Student: The target is a periplasmic divalent cation tolerance protein from Gammaproteobacteria: MKPLMVLCSAPTSELAQEIASGLIKERLAACVQILPQMQSFYHWQGKVESASEYLLLIKTNTSQYSTVESYIQITHEYQVPEIIAIDISHGLPQYLTWLNGEVSV

The starting binder is a nanobody, numbered sequentially: DVQLVESGGGVVQPGGSLRLSCVASGYTVSSYAHGWYRQAPGKEREKVAHILKDGRTFYADSAKGRFTISRDESKNTVYLQMNSLRPEDTAAYYCRAVDSDLMGFYWGQGTLVTVSS

Backbone model:
């Protein structure tokens, strides 16, 4: 299974923590890091909007991605939450083995 | 269009059981992810259980081992079987549906559950 990093934004620390703890408890991710508060800028409905948000760095793999996506969607309060994945092209072999072992069924 | 109608709430003694129903219309129940949420007076709405499109289920710690979420495609209904009910389970229970393809999510109107002696 190929390792993935999934990025997800949450509007509150409480929601970020709920998503992170749930993903870990259900073994959908090996590790979730929540970064400090950030500012997001984007267009929405024809206007430039800004918001304070929290970024989640979610370490998982290709076998769990669709479940991670669905879990975040049902948990998140946004209708269209930011959920995107980046391939982990390289990593310490022992770390990648651990990652896949933690998210394996 | 899309509607969710909850039923099955009521008054039950501690240790009792109830089955909540969420009848969906306007879509096929297996096409969406669903969740049961609850809100006690003066508290925030909290997650109870989820069922994903592929049928995988997830539970809050407070529900694990006592509640079971399921769905019946022939009746287009999502269920929450609640066993070993406790007074702290007293709340309004809401069904939620999420469709990632149409970018929509929907709530039912809720059904009251009261656990009291």
């Amino acid at each position: 299974m190929k390792p993935l990093m999934v990025l997800c934004s949450a509007p509150t620390s409480e929601l970020a923590q709920e998503i992170a703890s749930g993903l870990i408890k259900e073994r959908l991710a090996a590790c979730v890091q929540i970064l400090p508060q950030m500012q997001s800028f984007y267009h929405w409905q024809g206007k430039v909007e800004s918001a304070s948000e929290y970024l989640l760095l979610i370490k998982t793999n290709t076998s769990q991605y669709s479940t991670v996506e669905s879990y975040i969607q049902i948990t998140h309060e946004y209708q269209v939450p930011e959920i995107i994945a980046i391939d982990i092209s390289h990593g310490l072999p022992q770390y990648l083995t651990w990652l896949n072992g933690e998210v394996s069924v | 269009d899309v509607q969710l109608v909850e039923s099955g709430g009521g008054v039950v003694q501690p240790g009792g059981s109830l089955r909540l129903s969420c009848v969906a219309s306007g879509y096929t129940v297996s096409s969406y992810a669903h969740g049961w949420y609850r809100q006690a007076p003066g508290k925030e709405r909290e997650k109870v259980a989820h069922i994903l499109k592929d049928g995988r289920t997830f539970y809050a710690d407070s529900a694990k081992g006592r509640f079971t979420i399921s769905r019946d495609e022939s009746k287009n209904t999502v269920y929450l079987q609640m066993n070993s009910l406790r007074p702290e389970d007293t709340a309004a229970y809401y069904c939620r549906a999420v469709d990632s393809d149409l970018m929509g999510f929907y709530w039912g109107q809720g059904t009251l559950v009261t656990v009291s002696s």

Tutor: All structures and substitution effects here are computed predictions, not measurements.

Student: The starting binder has no reliable placement, so no contacts to compare. What does K53D+S100L+G104I do to binding?

Tutor: It strengthens predicted binding, and all three substitutions stay. In CDR3, Leu100 rests against target Gln73 and makes a backbone hydrogen bond to it, while Asp53 and Ile104 find no steady partner. Leucine's larger surface may help, though its effect isn't isolated.

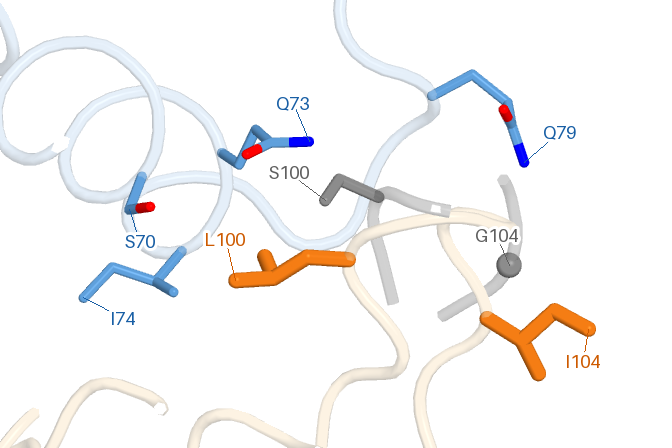
S100L+G104I near target Ser70, Gln73, Ile74 and Gln79, with old side chains gray, new ones orange and target residues blue. Here and below, any dashes link polar atoms that lie close in one sampled model; the text goes by what most predictions agree on, which may be fewer bonds.

Student: Binder Asp54 in CDR2 grazes target Thr67, and Met103 lies against target Gln73. Is D54N+M103G an upgrade?

Tutor: Yes, a predicted upgrade, and both carry forward. Asn54 hydrogen-bonds to target Thr67, Gly103 brushes target Gln79, and binder Arg56 leaves Thr67. An amide, able to donate and accept hydrogen bonds, may suit that threonine's hydroxyl.

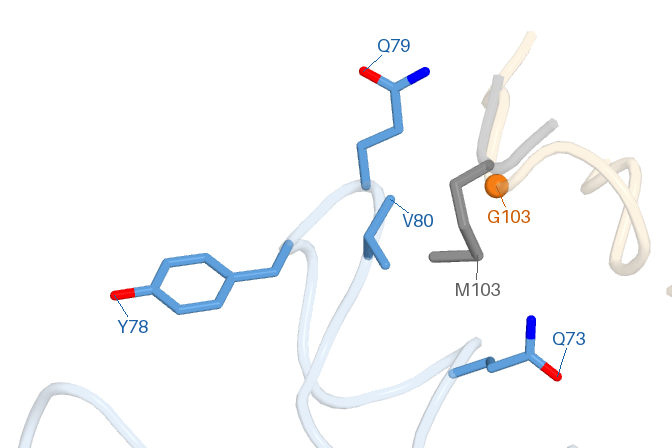
M103G beside target Gln73, Tyr78, Gln79 and Val80.

Student: Binder Tyr32 in CDR1 has no steady contact, and Leu102 skims target Gln79. Is Y32W+L102T a gain, a loss or neutral?

Tutor: A predicted loss, so it is dropped. Trp32 finds no partner, and Thr102 only skims target Gln79 and Val80. Binder Leu52 leaves target Ile74, but other contacts form, so the cause is unclear.

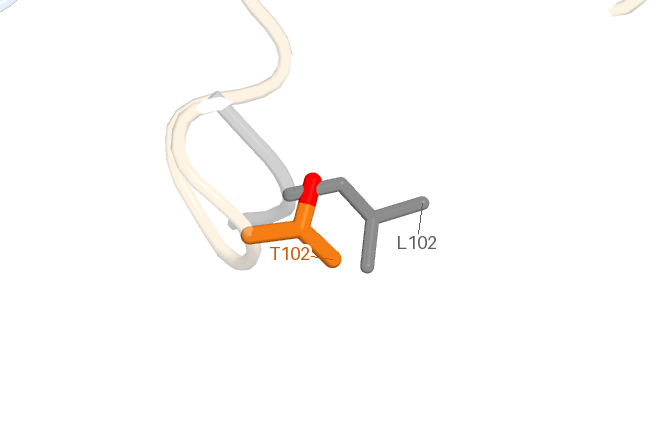
L102T, with no target residue close enough to draw.

Student: Binder Phe105 lies against target Glu77. Is Y32W+L102T+F105N bad news for binding?

Tutor: No, neither good nor bad as modelled, and the best design so far stands. Asn105 has no steady contact, yet adding it offsets the previous pair's loss. Perhaps a greasy ring is a poor neighbour for that glutamate.

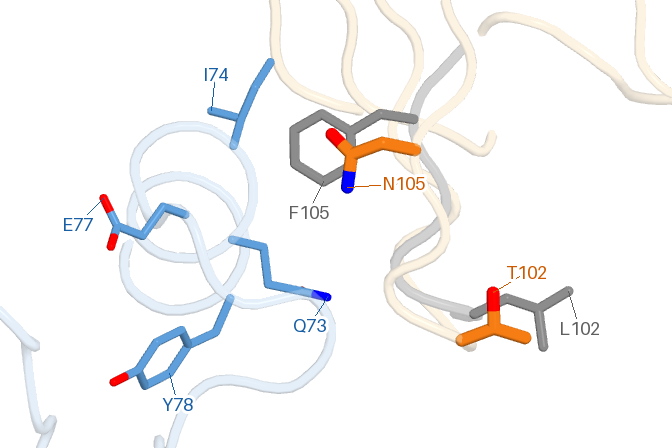
L102T+F105N with target Gln73, Ile74, Glu77 and Tyr78.

Student: Binder Val98 in CDR3 just reaches target Ile74. What does V98L+L102T+F105N do?

Tutor: It strengthens predicted binding and becomes the best design so far. Leu98 covers target Gln73 and Ile74, binder Arg96 meets Ile74 as Leu52 leaves it, and Thr102 makes a backbone hydrogen bond to target Gln79. Leucine's extra reach plausibly buries the hydrophobic Ile74 better.

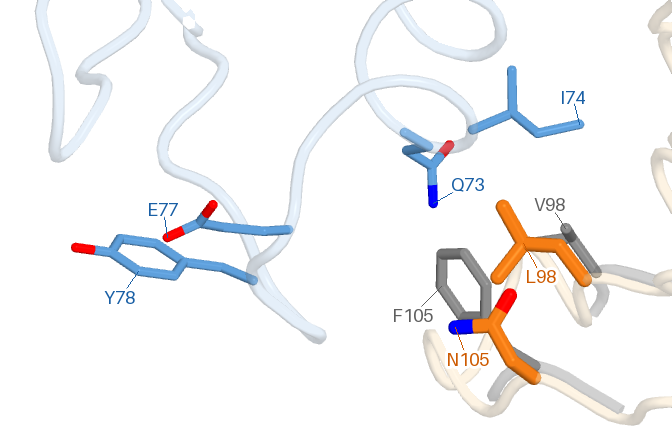
V98L+F105N with target Gln73, Ile74, Glu77 and Tyr78.

Student: Binder Arg56 hydrogen-bonds to target Glu26's backbone, Leu100 sits against target Ser70 and Gln73, and Gly103 brushes target Gln79. Is R56L+L100H+G103T an upgrade?

Tutor: No, a predicted downgrade. Leu56 meets target Glu26 and Leu28, while His100 and Thr103 add hydrogen bonds to target Gln73 and Gln79. However, binder Phe58 leaves Leu28 and Thr102 loses its bond. The new polar contacts may not repay the cost of shedding water.

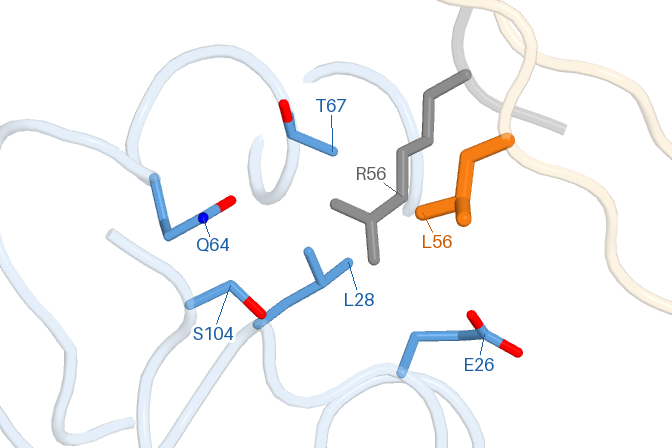
R56L near target Glu26, Leu28 and Thr67.

Student: Binder Asn54 bonds to target Thr67, Leu98 covers target Gln73 and Ile74, and Ile104 grazes target Gln79. Label N54S+L98V+I104E as gain, loss or neutral.

Tutor: A predicted loss. Glu104 gains a hydrogen bond to target Gln79, but Ser54 loses target Thr67 and Val98 keeps only target Ile74. Both shorter side chains probably lack reach.

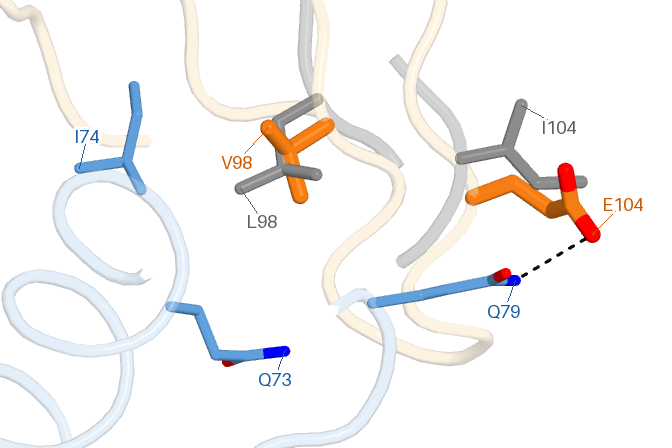
L98V+I104E beside target Gln73, Ile74 and Gln79.

Student: Binder Asp53 skims target Ser70, while Thr102 bonds to target Gln79 and Ile104 grazes it. Is D53Q+T102D+I104L bad news?

Tutor: Yes, for predicted binding. Gln53 loses that light touch, while Asp102 and Leu104 keep their predecessors' contacts. Such small differences don't explain the result.

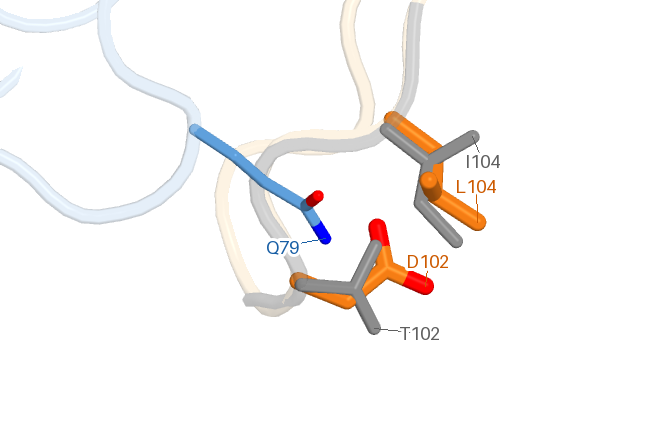
T102D+I104L beside target Gln79.

Student: Binder His50 rests on target Ile74, while Leu100 and Thr102 bond to target Gln73 and Gln79. What does H50L+L100P+T102W do?

Tutor: It weakens predicted binding. Leu50 adds target Tyr71, and both backbone bonds survive, but Pro100 loses leucine's packing against target Ser70 and Gln73. That may outweigh the added contact.

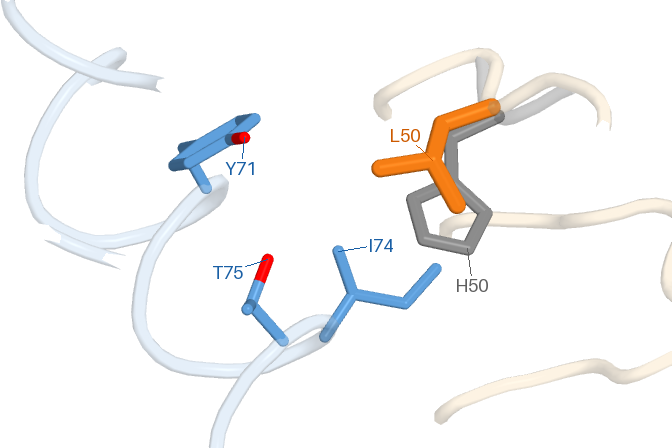
H50L near target Tyr71, Ile74 and Thr75.

Student: Binder Arg96 lies against target Ile74 and hydrogen-bonds to its backbone, and Leu98 covers that residue too. Is R96G+L98V an upgrade?

Tutor: No, a large predicted downgrade. Gly96 has no steady contact, Val98 loses target Gln73, and binder Thr102 loses its bond. Arginine offers both a nonpolar stem and a hydrogen-bonding tip, so its removal probably hurts, though L98V may share the blame.

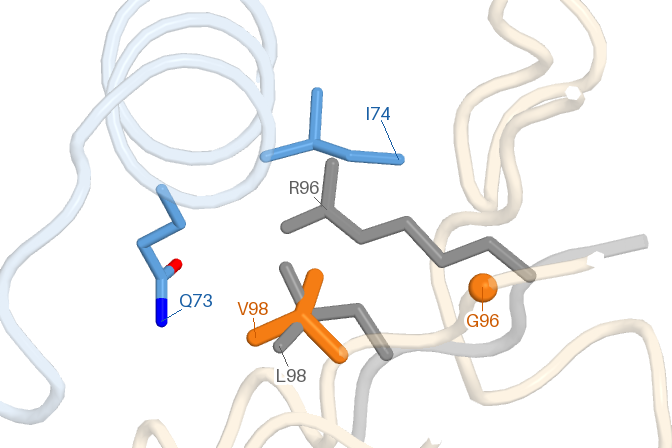
R96G+L98V beside target Gln73 and Ile74.

Student: Binder Leu52 contacts target Ser70 and Tyr71, Leu100 contacts target Ser70 and Gln73, and Thr102 bonds to target Gln79. Is L52I+L100I+T102S a gain, a loss or neutral?

Tutor: A predicted loss. Ile52 trades target Tyr71 for Thr67, Ile100 loses target Ser70, and Ser102 keeps the bond. Isoleucine branches nearer the backbone than leucine, which may fit this helix less well.

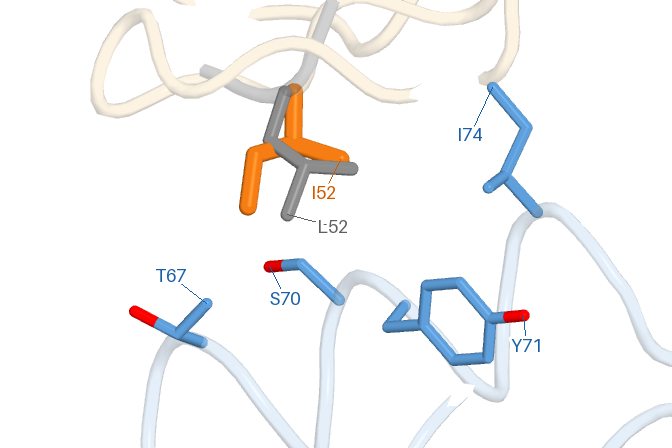
L52I among target Thr67, Ser70, Tyr71 and Ile74.

Student: Binder Ser31 and Asp101 have no steady target contacts. Is S31T+D101Y bad news?

Tutor: No, predicted binding holds steady, and neither is kept. Thr31 and Tyr101 don't engage the target either, which probably explains the indifference.

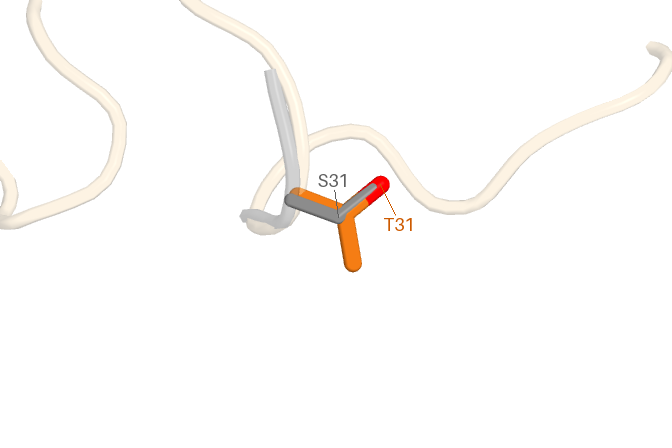
S31T, with no target residue near enough to show.

Student: Binder Asn54 bonds to target Thr67, Leu98 covers target Gln73 and Ile74, and Gly103 brushes target Gln79. What does N54A+L98Y+G103Q do?

Tutor: It greatly weakens predicted binding. Tyr98 keeps leucine's partners and Gln103 meets target Gln79 and Val80, but binder positions 54 and 102 lose their hydrogen bonds. Alanine has no polar side chain, and the added bulk may displace CDR3.

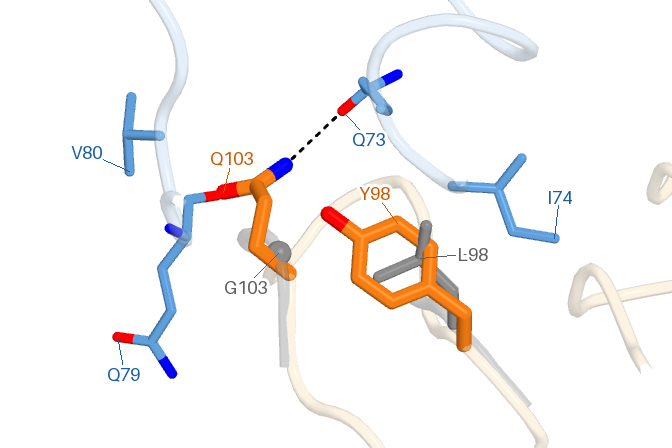
L98Y+G103Q with target Gln73, Ile74, Gln79 and Val80.

Student: Binder Phe58 lies against target Glu26, Leu28 and Tyr71, with Leu100 and Gly103 placed as before. Is F58W+L100V+G103V an upgrade?

Tutor: No, a large predicted downgrade, leaving no reliable placement. Tryptophan may be too big, or valine may restrict the loop where glycine flexes, but there are no contacts to check.

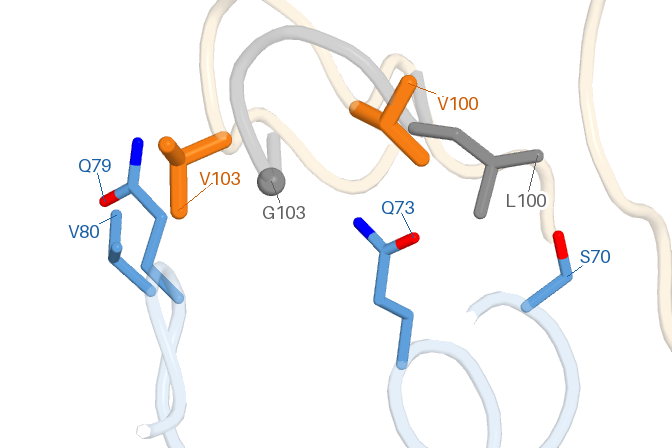
L100V+G103V laid onto the earlier design's pose, near target Ser70, Gln73, Gln79 and Val80.

Student: Binder Arg56 bonds to target Glu26's backbone, Thr57 grazes that residue, and Thr102 bonds to target Gln79. Label R56L+T57D+T102N as gain, loss or neutral.

Tutor: A predicted gain, and all three carry forward. Leu56 takes over target Leu28 from binder Phe58, while Asp57 and Asn102 preserve the old contacts. Pairing two leucines plausibly helps, but R56L also appears in an earlier losing variant, so its companions matter.

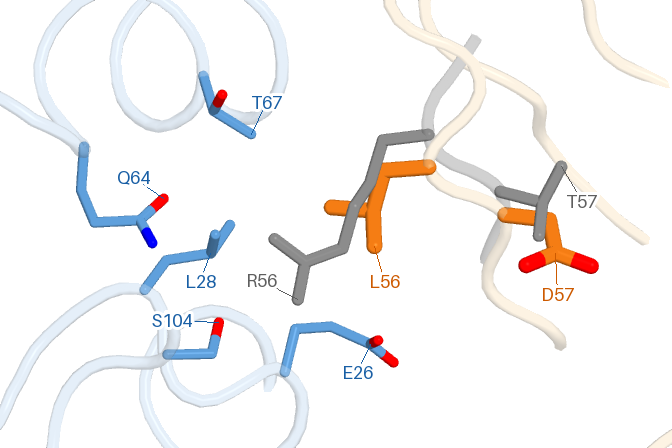
R56L+T57D near target Glu26, Leu28 and Thr67.

Student: Binder His34 and Gly35 in CDR1 skim target Ile74, and Gly103 brushes target Gln79. Is H34L+G35F+G103Q bad news?

Tutor: Yes, very bad news for predicted binding. The binder can't be placed with confidence. Either glycine may occupy a spot with little room for a large side chain.

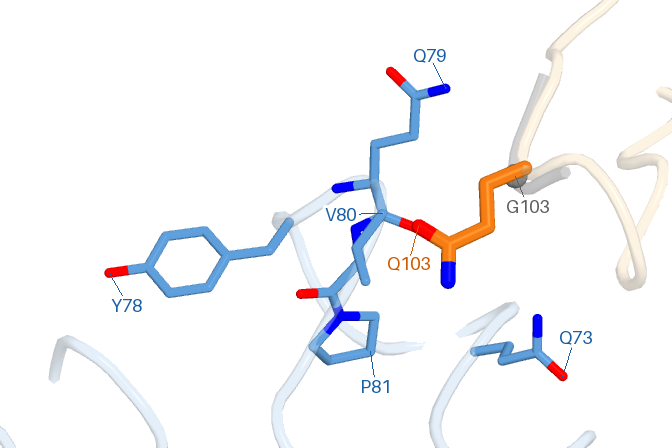
G103Q overlaid on the earlier design's pose, near target Gln73, Tyr78, Gln79 and Val80.

Student: Binder Leu56 meets target Leu28, Leu100 meets target Ser70 and Gln73, and Asn102 bonds to target Gln79. What does L56R+L100T+N102E do?

Tutor: It sharply weakens predicted binding. Arg56 returns to target Glu26's backbone, Thr100 loses target Ser70, and Glu102 merely grazes target Gln79. Losing two leucines and a hydrogen bond probably adds up.

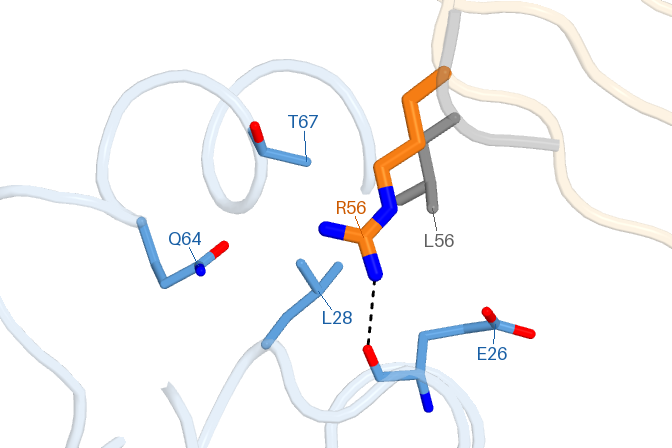
L56R near target Glu26, Leu28, Gln64 and Thr67.

Student: Binder Leu52 and Phe58 share target Tyr71, and touch target Ser70 and Glu26 respectively. Is L52R+F58I an upgrade?

Tutor: No, a large predicted downgrade, with no dependable pose. Adding a charge and removing a ring may spoil the nonpolar cover over target Tyr71.

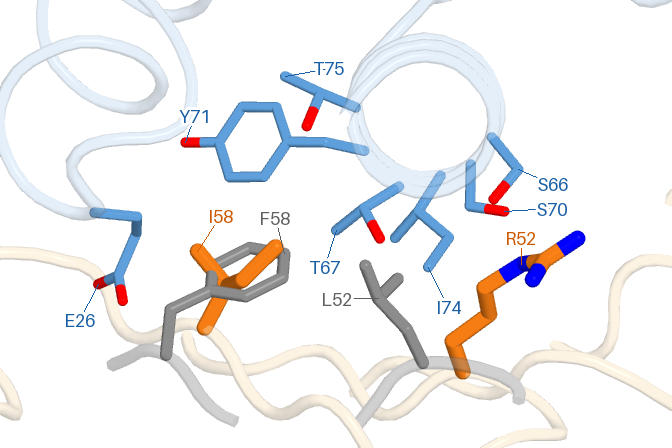
L52R+F58I with target Glu26, Ser70, Tyr71 and Ile74.

Student: Binder Gly35 skims target Ile74, Arg96 bonds to its backbone, and Phe58 meets target Glu26 and Tyr71. Is G35N+F58V+R96K a gain, a loss or neutral?

Tutor: A large predicted loss, again without a trustworthy placement. Valine lacks the ring and lysine lacks arginine's forked tip, but any of the three substitutions could be responsible.

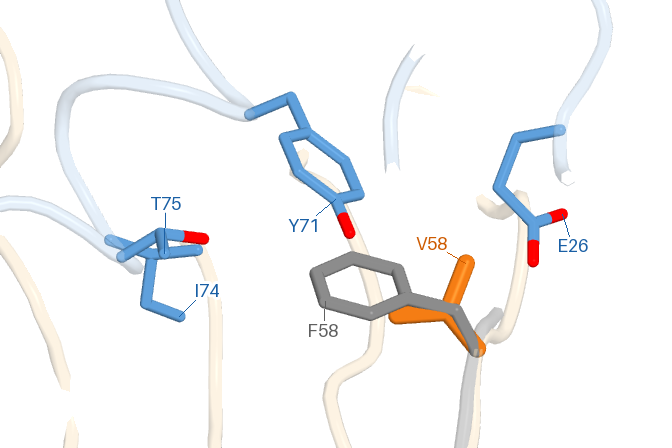
F58V laid onto the earlier design's pose, beside target Glu26, Tyr71, Ile74 and Thr75.

Student: Which design is best overall?

Tutor: The one completed by R56L+T57D+T102N, predicted to be far better than the start and to form a confident interface: DVQLVESGGGVVQPGGSLRLSCVASGYTVSSYAHGWYRQAPGKEREKVAHILDNGLDFYADSAKGRFTISRDESKNTVYLQMNSLRPEDTAAYYCRALDLDNGINYWGQGTLVTVSS

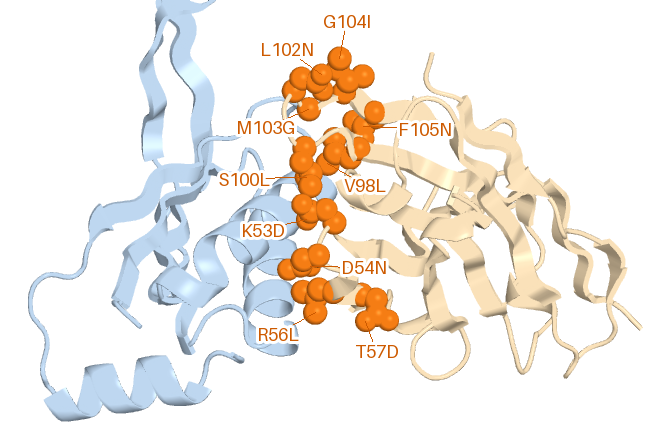
The whole final complex, target pale blue and binder pale orange, with side chains that differ from the start as orange spheres.

Student: What does this target want from a binder?

Tutor: The predictions favor well-fitted, largely nonpolar cover over the target helix bearing Ser70, Tyr71, Gln73 and Ile74. The binder supplies it through His50, Leu52 and aromatic Phe58 in CDR2, and Leu98 and Leu100 in CDR3, with Leu56 on nearby target Leu28. Polar links complete the interface: binder Asn54 to target Thr67, Arg96 to target Ile74's backbone, and a salt bridge from framework Lys47 to target Glu18. Binder position 102 makes a backbone hydrogen bond to target Gln79 that several side chains permit.

The predictions disfavor swapping those leucines for residues that branch near the backbone, replacing binder Phe58 or Arg96, shortening Asn54, and enlarging Gly35 or Gly103. Because the substitutions come in groups, each of these preferences is an inference.